# Tuning a minibinder against a CBS domain-containing protein

The target is a CBS domain-containing protein from unclassified Bacillota.

Target sequence: MSTAKDIMNKPAISVTEDHTLREVLEILAEQRFSGMPVVNAEGKVVGIISDTDIIRYSQQLNVVPLSNLSGWISPYAEISDMASMKKGFELLHETKVSEVMTRKVYSVQEDTSTSKIAQLMSRRNINRVPVIDSAGKLVGIVTRSDLIQCMTNE

Starting binder sequence: NKIAEEFRKIGLKFVEKFKELKRRGASKEEVDKAFEDFLDLLLGAAYLNLPLHGISVEERSEIYFEVKREVEEAYKQ

Co-folded model of the target and the binder:
Amino acid sequence: MSTAKDIMNKPAISVTEDHTLREVLEILAEQRFSGMPVVNAEGKVVGIISDTDIIRYSQQLNVVPLSNLSGWISPYAEISDMASMKKGFELLHETKVSEVMTRKVYSVQEDTSTSKIAQLMSRRNINRVPVIDSAGKLVGIVTRSDLIQCMTNE
Amino acid sequence: NKIAEEFRKIGLKFVEKFKELKRRGASKEEVDKAFEDFLDLLLGAAYLNLPLHGISVEERSEIYFEVKREVEEAYKQ
Repeated sequence: MSTAKDIMNKPAISVTEDHTLREVLEILAEQRFSGMPVVNAEGKVVGIISDTDIIRYSQQLNVVPLSNLSGWISPYAEISDMASMKKGFELLHETKVSEVMTRKVYSVQEDTSTSKIAQLMSRRNINRVPVIDSAGKLVGIVTRSDLIQCMTNE
Repeated sequence: NKIAEEFRKIGLKFVEKFKELKRRGASKEEVDKAFEDFLDLLLGAAYLNLPLHGISVEERSEIYFEVKREVEEAYKQ
């Protein structure tokens, strides 16, 4: 039976609570991730930050960074003015991960079976779970796609 | 597609902006600020606006890297 250790992504790329949303978005873009774990100074998982978290947070503030050069307007944004643009840049550079992250984290251990991981993802309606060691330190991450690839590679 | 074409237009405008700044002898600080503004706009558009229009994570990443690479090359020259 496959376990989290067998299918997890390594190294476990993460951010801290003190990273800015700008830094998070650049990592998500460069790594082609939709989300990643948040760790404290001891390397323990304290949250998860995803593009969905950032989008939801920006919508609650009625602020979405816009490209005025394109003339493109999202369905959730007003036509940009100076104050709206300033708030968009402020969101990216001044908002910390701790303000946006999902704090309810469901983690698994390295020896957790892939079937239990799938059940957890289904039961909690989540698409990614951190893998932690016995000390609670982050050692990997498993996504729903990793589970699907594991099943098709058998 | 039409959305990817709009992103390429944004990139072309910034490529032209960097050429203009360099022709004028703009300071390194002014050129660096323009590049930061470009990255903010690109990340905001790609990661906060595109998912609202149904663009996949993979597709927005391809658009992001294509446009970033072209503008970054102009910025560094």

All structures and outcomes here come from computational prediction rather than measurement, so real binding may differ.

1. What does F7Y+Y47W do to the starting design? Binder Phe7 has no consistent partner, while Tyr47, on helix 2, rests against target Leu25 and Ala29. Result: predicted binding is stronger, and this becomes the current lead. The binder shifts, and Tyr7 meets target Leu69 and Ile73. Trp47 adds target Leu28 and a hydrogen bond to the Phe33 backbone. Its larger ring plausibly covers this hydrophobic patch better, though either substitution could be responsible.

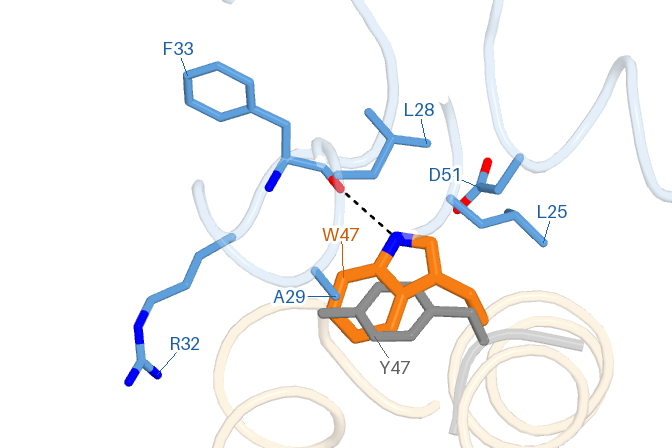
Y47W beside target Leu25, Leu28, Ala29 and Phe33, with the old side chain gray, the new one orange and target residues blue. Each close-up shows one of several predicted models, with close polar atoms joined by dashes; the text counts only contacts that most of the models share.

2. How does L52Q+V57S fare? Binder Leu52 grazes target Ile55 and Gln59; Val57, on helix 3, sits against the target's Arg32, Phe33 and Ser34 loop. Result: it scores below the current lead and is dropped. Both new side chains make only faint contacts, and binder Trp47 loses its hydrogen bond. Making two nonpolar residues polar together may loosen the packing, but their separate effects are unclear.

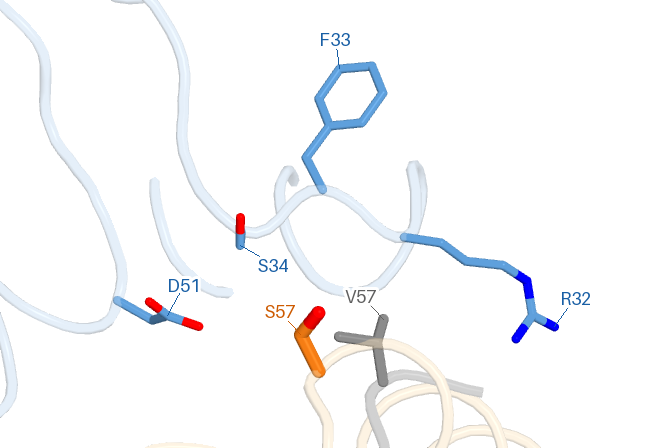
V57S near target Arg32, Phe33, Ser34 and Asp51.

3. What follows from K33E+W47Y? Binder Lys33 has no regular contact, while Trp47 engages target Leu25, Leu28, Ala29 and the Phe33 backbone. Result: computed binding goes down, so neither is kept. Tyr47 retains only target Leu25 and Ala29. Since binder Glu33 also stays off the interface, the smaller ring is the likelier cause.

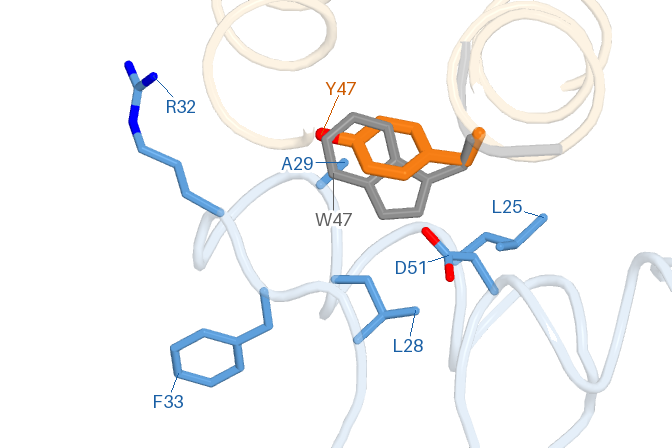
W47Y among target Leu25, Leu28, Ala29 and Phe33.

4. What happens with G44Y+R60V? Binder Gly44 has no settled partner, and Arg60 forms a salt bridge with target Asp51. Result: predicted binding is far weaker, and the current lead stays. No reliable arrangement of the complex emerges, so new contacts cannot be read. Tyrosine may crowd the interface, and valine cannot replace the charge pairing.

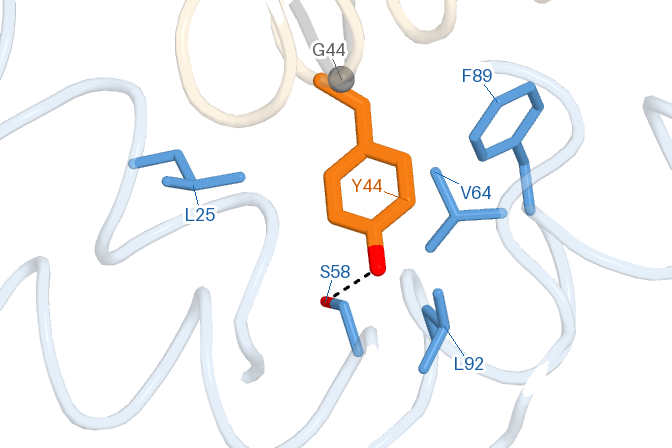
G44Y with target Leu25, Phe89 and Leu92.

5. How do W47Y+L52Q behave together? Binder Trp47 covers target Leu25, Leu28 and Ala29 and bonds to the Phe33 backbone; Leu52 brushes target Ile55 and Gln59. Result: predicted binding is reduced, and the pair is discarded. Tyr47 keeps the packing partners but lacks the hydrogen bond, while Gln52 just reaches target Ile55. Both substitutions have appeared in earlier setbacks, so either may contribute.

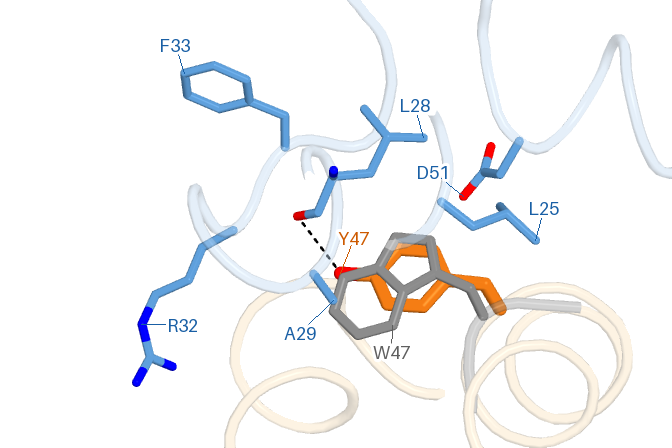
W47Y facing target Leu25, Leu28, Ala29 and Phe33.

6. What is the effect of P51A+R60A? Binder Pro51 leans on target Ile55, and Arg60 pairs with target Asp51. Result: the variant scores far below the current lead and is set aside. Its placement on the target is uncertain. Both trials that remove Arg60 fall steeply, suggesting that its salt bridge matters, although neither tests it alone.

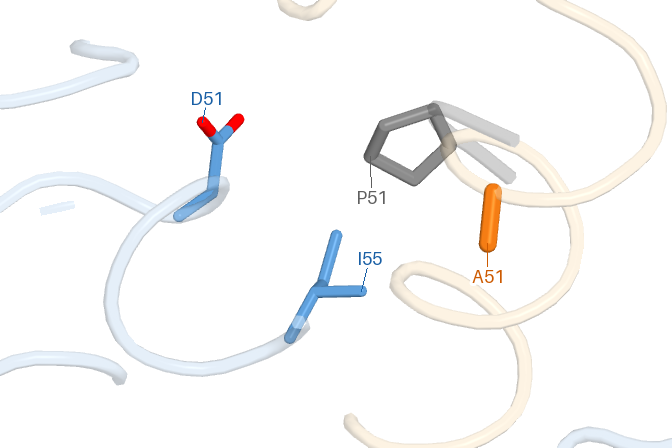
P51A overlaid on the earlier design's pose, beside target Asp51 and Ile55.

7. Where does L41A+L48F take the design? Binder Leu41 contacts target Trp72, Met85 and Phe89; Leu48 nestles among target Leu25, Ile54, Ile55 and Leu66. Result: computed binding goes down sharply, and neither is retained. The binder moves, leaving Ala41 skimming target Leu66 and Phe48 against target Ile54, Ser58 and Pro65. Alanine probably gives up hydrophobic packing, while a rigid ring may fit less well than leucine.

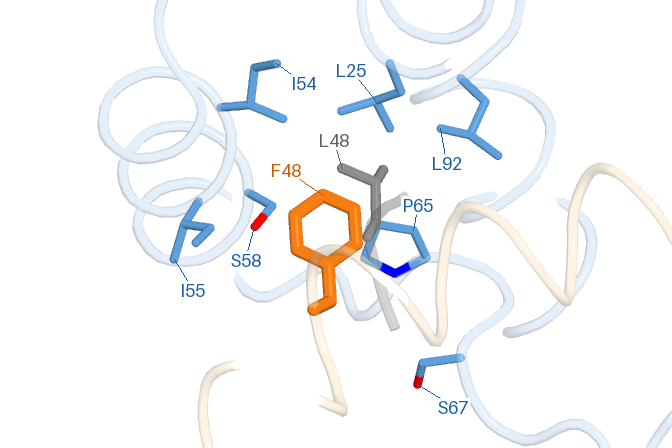
L48F amid target Leu25, Ile54, Ile55, Ser58 and Pro65.

8. What about S61I+F65N, both on helix 3? Binder Ser61 touches target Arg32, and Phe65 lies across target Ala29, Glu30 and Arg32. Result: the pair is expected to hurt greatly and is dropped. The complex is too uncertain to interpret. Branched isoleucine might not fit beside the target loop, and asparagine offers less packing surface than phenylalanine.

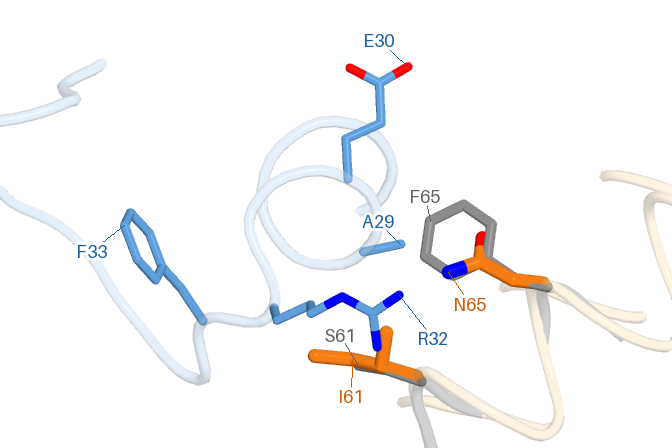
S61I+F65N overlaid on the earlier design's pose, near target Ala29, Glu30 and Arg32.

9. How does D37M+A45T compare? Binder Asp37 lacks a stable contact, while Ala45 sits against target Trp72. Result: predicted binding is essentially unchanged, and the current lead remains. Met37 grazes target Phe89, and Thr45 only brushes target Trp72. These light contacts seem to offer no net advantage.

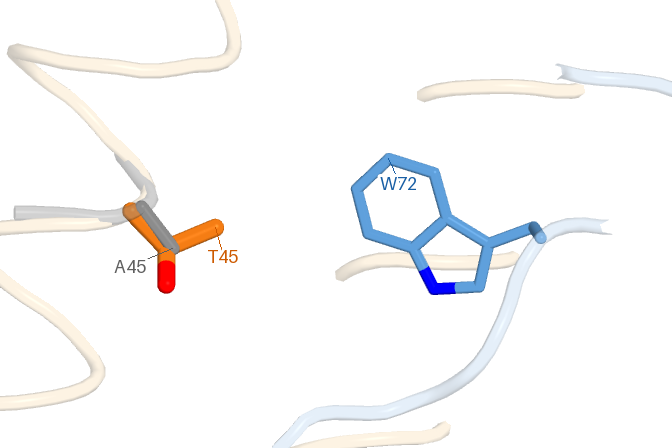
A45T next to target Trp72.

10. What comes of K9R+A45T? Binder Lys9 rests on target Pro75, and Ala45 on target Trp72. Result: predicted binding is weaker, so both are left behind. Arg9 finds no lasting partner, and Thr45 has just a glancing contact with target Leu66. Since A45T was tolerated in the previous pairing, Arg9 or the combination may be at fault.

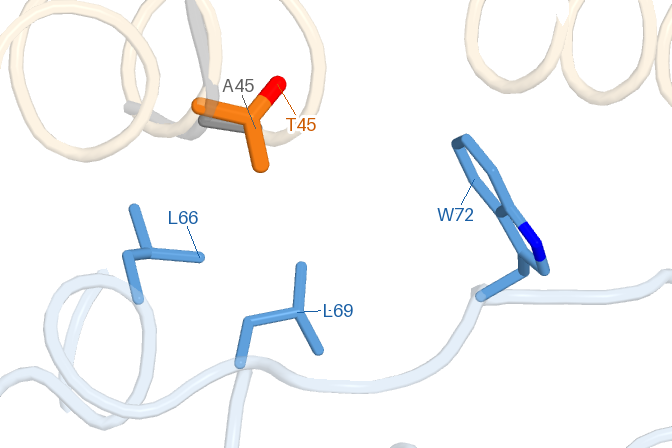
A45T with target Leu66, Leu69 and Trp72.

11. What does P51A+V57S do? Binder Pro51 contacts target Ile55, and Val57 meets target Arg32, Phe33 and Ser34. Result: predicted binding is improved, and both enter the current lead. Ala51 makes only light contacts, but Ser57 hydrogen-bonds to the target's Arg32 backbone while staying against Phe33 and Ser34. Binder Ser61 and Tyr64 gain hydrogen bonds to the target's Ala29 backbone and Glu30, respectively. Each substitution previously lost with another partner, so context seems important: removing proline may let the helices settle where serine can reach the loop.

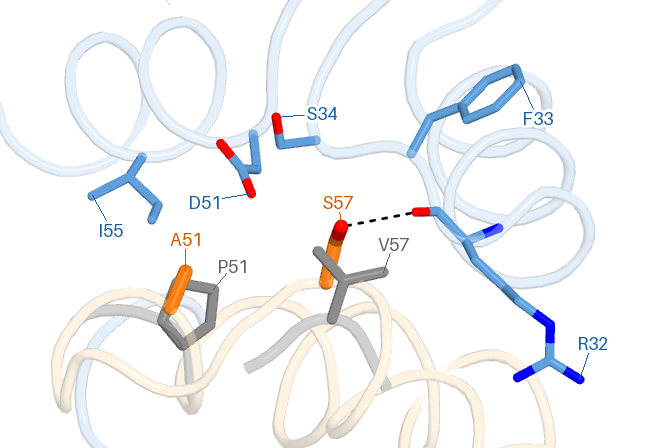
P51A+V57S alongside target Arg32, Phe33, Ser34, Asp51 and Ile55.

12. How does the design respond to G44W+S61K? Binder Gly44 now lightly touches target Leu25, Leu66 and Leu92; Ser61 bonds to the target's Ala29 backbone and contacts Arg32. Result: predicted binding is greatly reduced, and the pair is rejected. No dependable binding geometry is found. Both positions appear too close to the target for large side chains, so crowding is plausible.

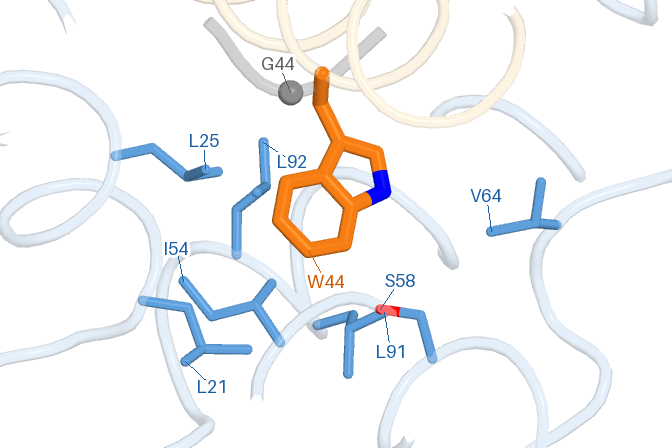
G44W among target Leu21, Leu25, Ile54 and Leu92.

13. What happens under I3V+L43A? Binder Ile3 skims target Leu69, while Leu43 lies against target Arg22, Leu25 and Glu26. Result: computed binding goes down steeply, leaving the current lead in place. Val3 has no consistent contact, and Ala43 scarcely reaches leucine's partners. Shortening Leu43 probably costs more, since it was the more engaged residue.

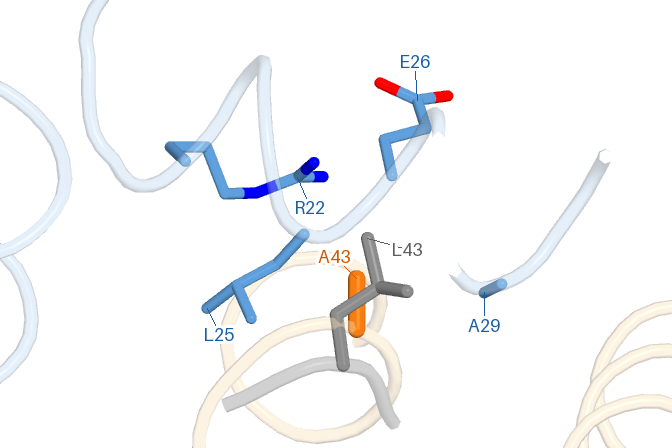
L43A opposite target Arg22, Leu25 and Glu26.

14. How does S61E+Y64W turn out? Binder Ser61 engages the target's Ala29 backbone and Arg32; Tyr64 covers target Ala29 and Glu30, hydrogen-bonding to the latter. Result: predicted binding is much weaker, and neither is adopted. The binder cannot be placed reliably. Every larger replacement for Ser61 has accompanied a steep fall, whatever its charge, hinting at limited room, though each came with another substitution.

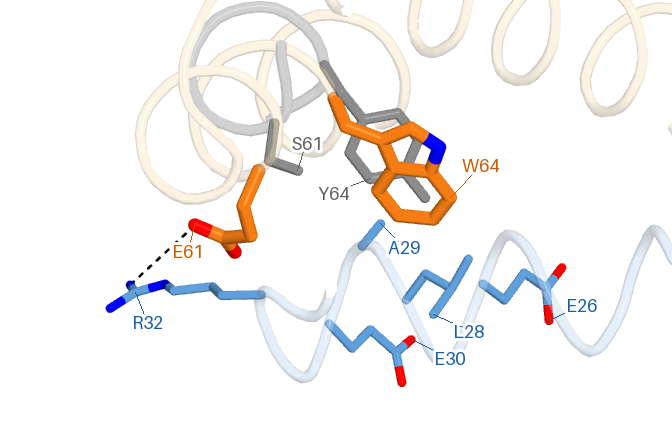
S61E+Y64W near target Ala29, Glu30 and Arg32.

15. What does L43I+E58T bring? Binder Leu43 meets target Arg22, Leu25 and Glu26, and Glu58 grazes target Arg32. Result: it scores below the current lead and is not kept. Thr58 gains a backbone hydrogen bond with target Arg32, but Ile43 loses target Glu26, and binder Tyr64 leaves target Glu30. Alongside the alanine trial, this suggests that leucine's shape matters as well as its hydrophobicity.

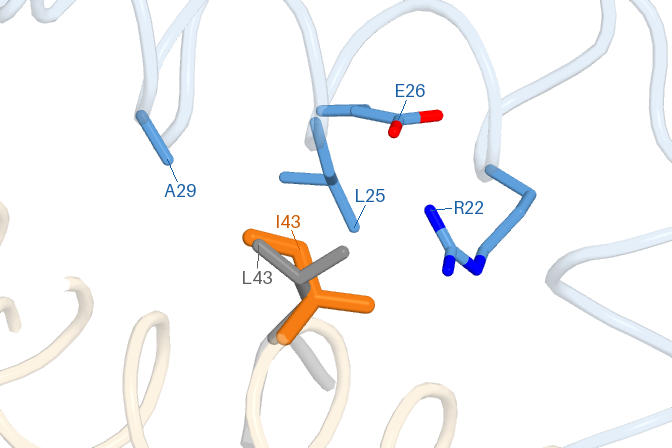
L43I beside target Arg22, Leu25 and Glu26.

16. What is the outcome of E6L+G44A? Binder Glu6 has no regular partner, and Gly44 sits just within reach of target Leu25, Leu66 and Leu92. Result: computed binding goes up, making this the current lead. Leu6 stays off the interface, while Ala44 rests on target Leu92. As the binder shifts, its Asp37 and Leu41 gain target Phe89 and Gly88, respectively, although Asp40 loses its salt bridge to target Arg22. A methyl group may fill a space too small for aromatic rings, but an indirect contribution from Leu6 remains possible.

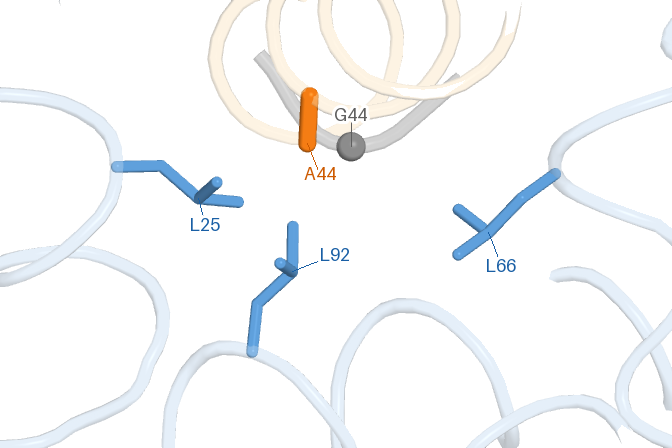
G44A with target Leu25, Leu66 and Leu92.

17. How does Y7F+E58D perform? Binder Tyr7 contacts target Leu69, and Glu58 now rests against target Arg32. Result: predicted binding is about the same, so the current lead stands. In a shifted pose, Asp58 adds a salt bridge and a backbone hydrogen bond with target Arg32, while Phe7 merely brushes target Leu66. The changes may cancel, or both may matter little.

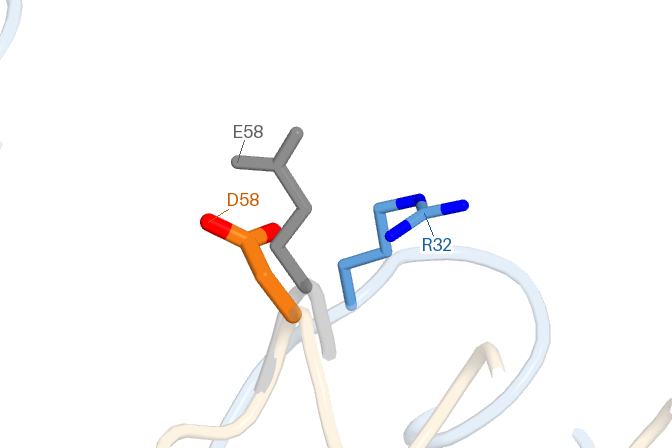
E58D next to target Arg32.

18. What follows from F38Y+D40E? Binder Phe38 has no persistent contact; Asp40 touches target Arg22 and hydrogen-bonds to target His93. Result: the variant scores roughly level with the current lead and is not carried forward. Tyr38 reaches target Ile79 without evident benefit. Glu40 preserves aspartate's contacts, suggesting that either acid fits.

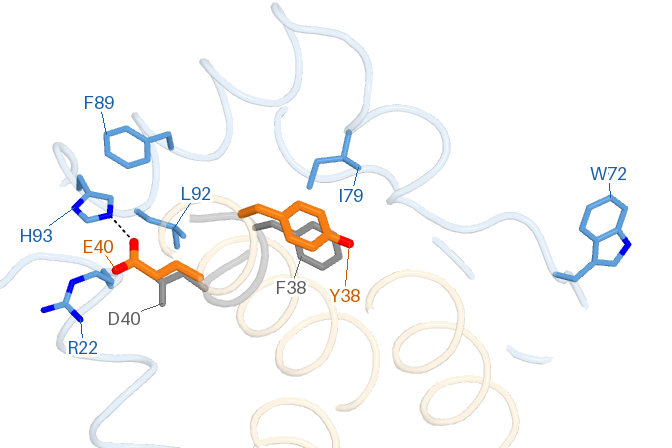
F38Y+D40E with target Arg22, Ile79 and His93.

19. Where does Y7F+F65Y land? Binder Tyr7 leans on target Leu69, and Phe65 on target Ala29 and Glu30. Result: predicted binding is practically unchanged, and neither is taken up. The binder shifts and Phe7 disengages, while Tyr65 keeps its packing and bonds to the target's Glu30 backbone. Either ring seems acceptable at position 65, and Tyr7 looks dispensable in these pairings.

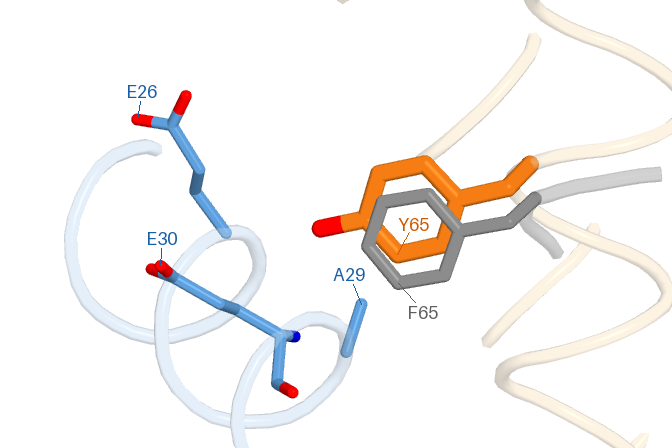
F65Y alongside target Glu26, Ala29 and Glu30.

The best design comes from trial 16 and carries E6L+F7Y+G44A+Y47W+P51A+V57S. Its predicted binding is far stronger than the starting design's, and its interface is modelled with confidence.

Final binder sequence: NKIAELYRKIGLKFVEKFKELKRRGASKEEVDKAFEDFLDLLLAAAWLNLALHGISSEERSEIYFEVKREVEEAYKQ

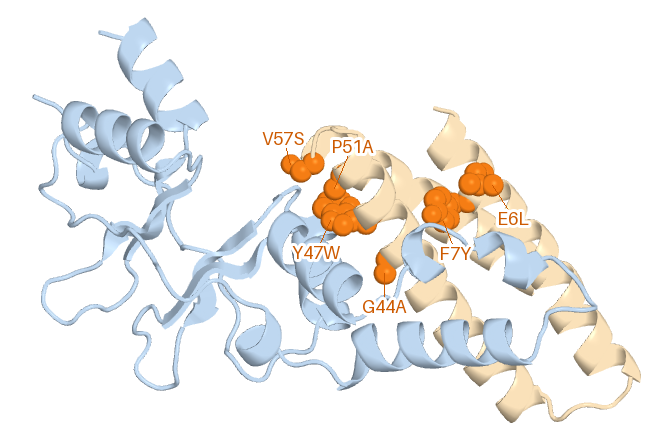
The final complex, with the target pale blue, the binder pale orange and side chains that differ from the start as orange spheres.

## What this target wants from a binder

Because substitutions came in pairs, preferences at single positions are inferences. The predictions favor a hydrophobic face on binder helix 2, with tryptophan at 47 covering target Leu25, Leu28 and Ala29 and, in the final model, hydrogen-bonding to target Asp51. They favor keeping binder leucines at 41, against target Trp72 and Leu92, and at 48 and 52, around target Ile55. Leucine also appears preferred at 43, although it is not among the final contacts. Alanine suits binder position 44, facing target Leu92, and suits 51 when paired with Ser57.

On helix 3, the predictions favor Arg60 opposite target Asp51, serines at 57 and 61 bonding to the target backbone at Arg32 and Ala29, and aromatic Tyr64 and Phe65 over target Ala29. Binder positions 7, 40, 58 and 65 appear to tolerate conservative changes.

They disfavor bulk at binder positions 44 and 61, removing Arg60, shrinking or reshaping the interface leucines, and placing polar amides at 52 or 65. An added hydrogen bond or salt bridge does not by itself ensure stronger predicted binding.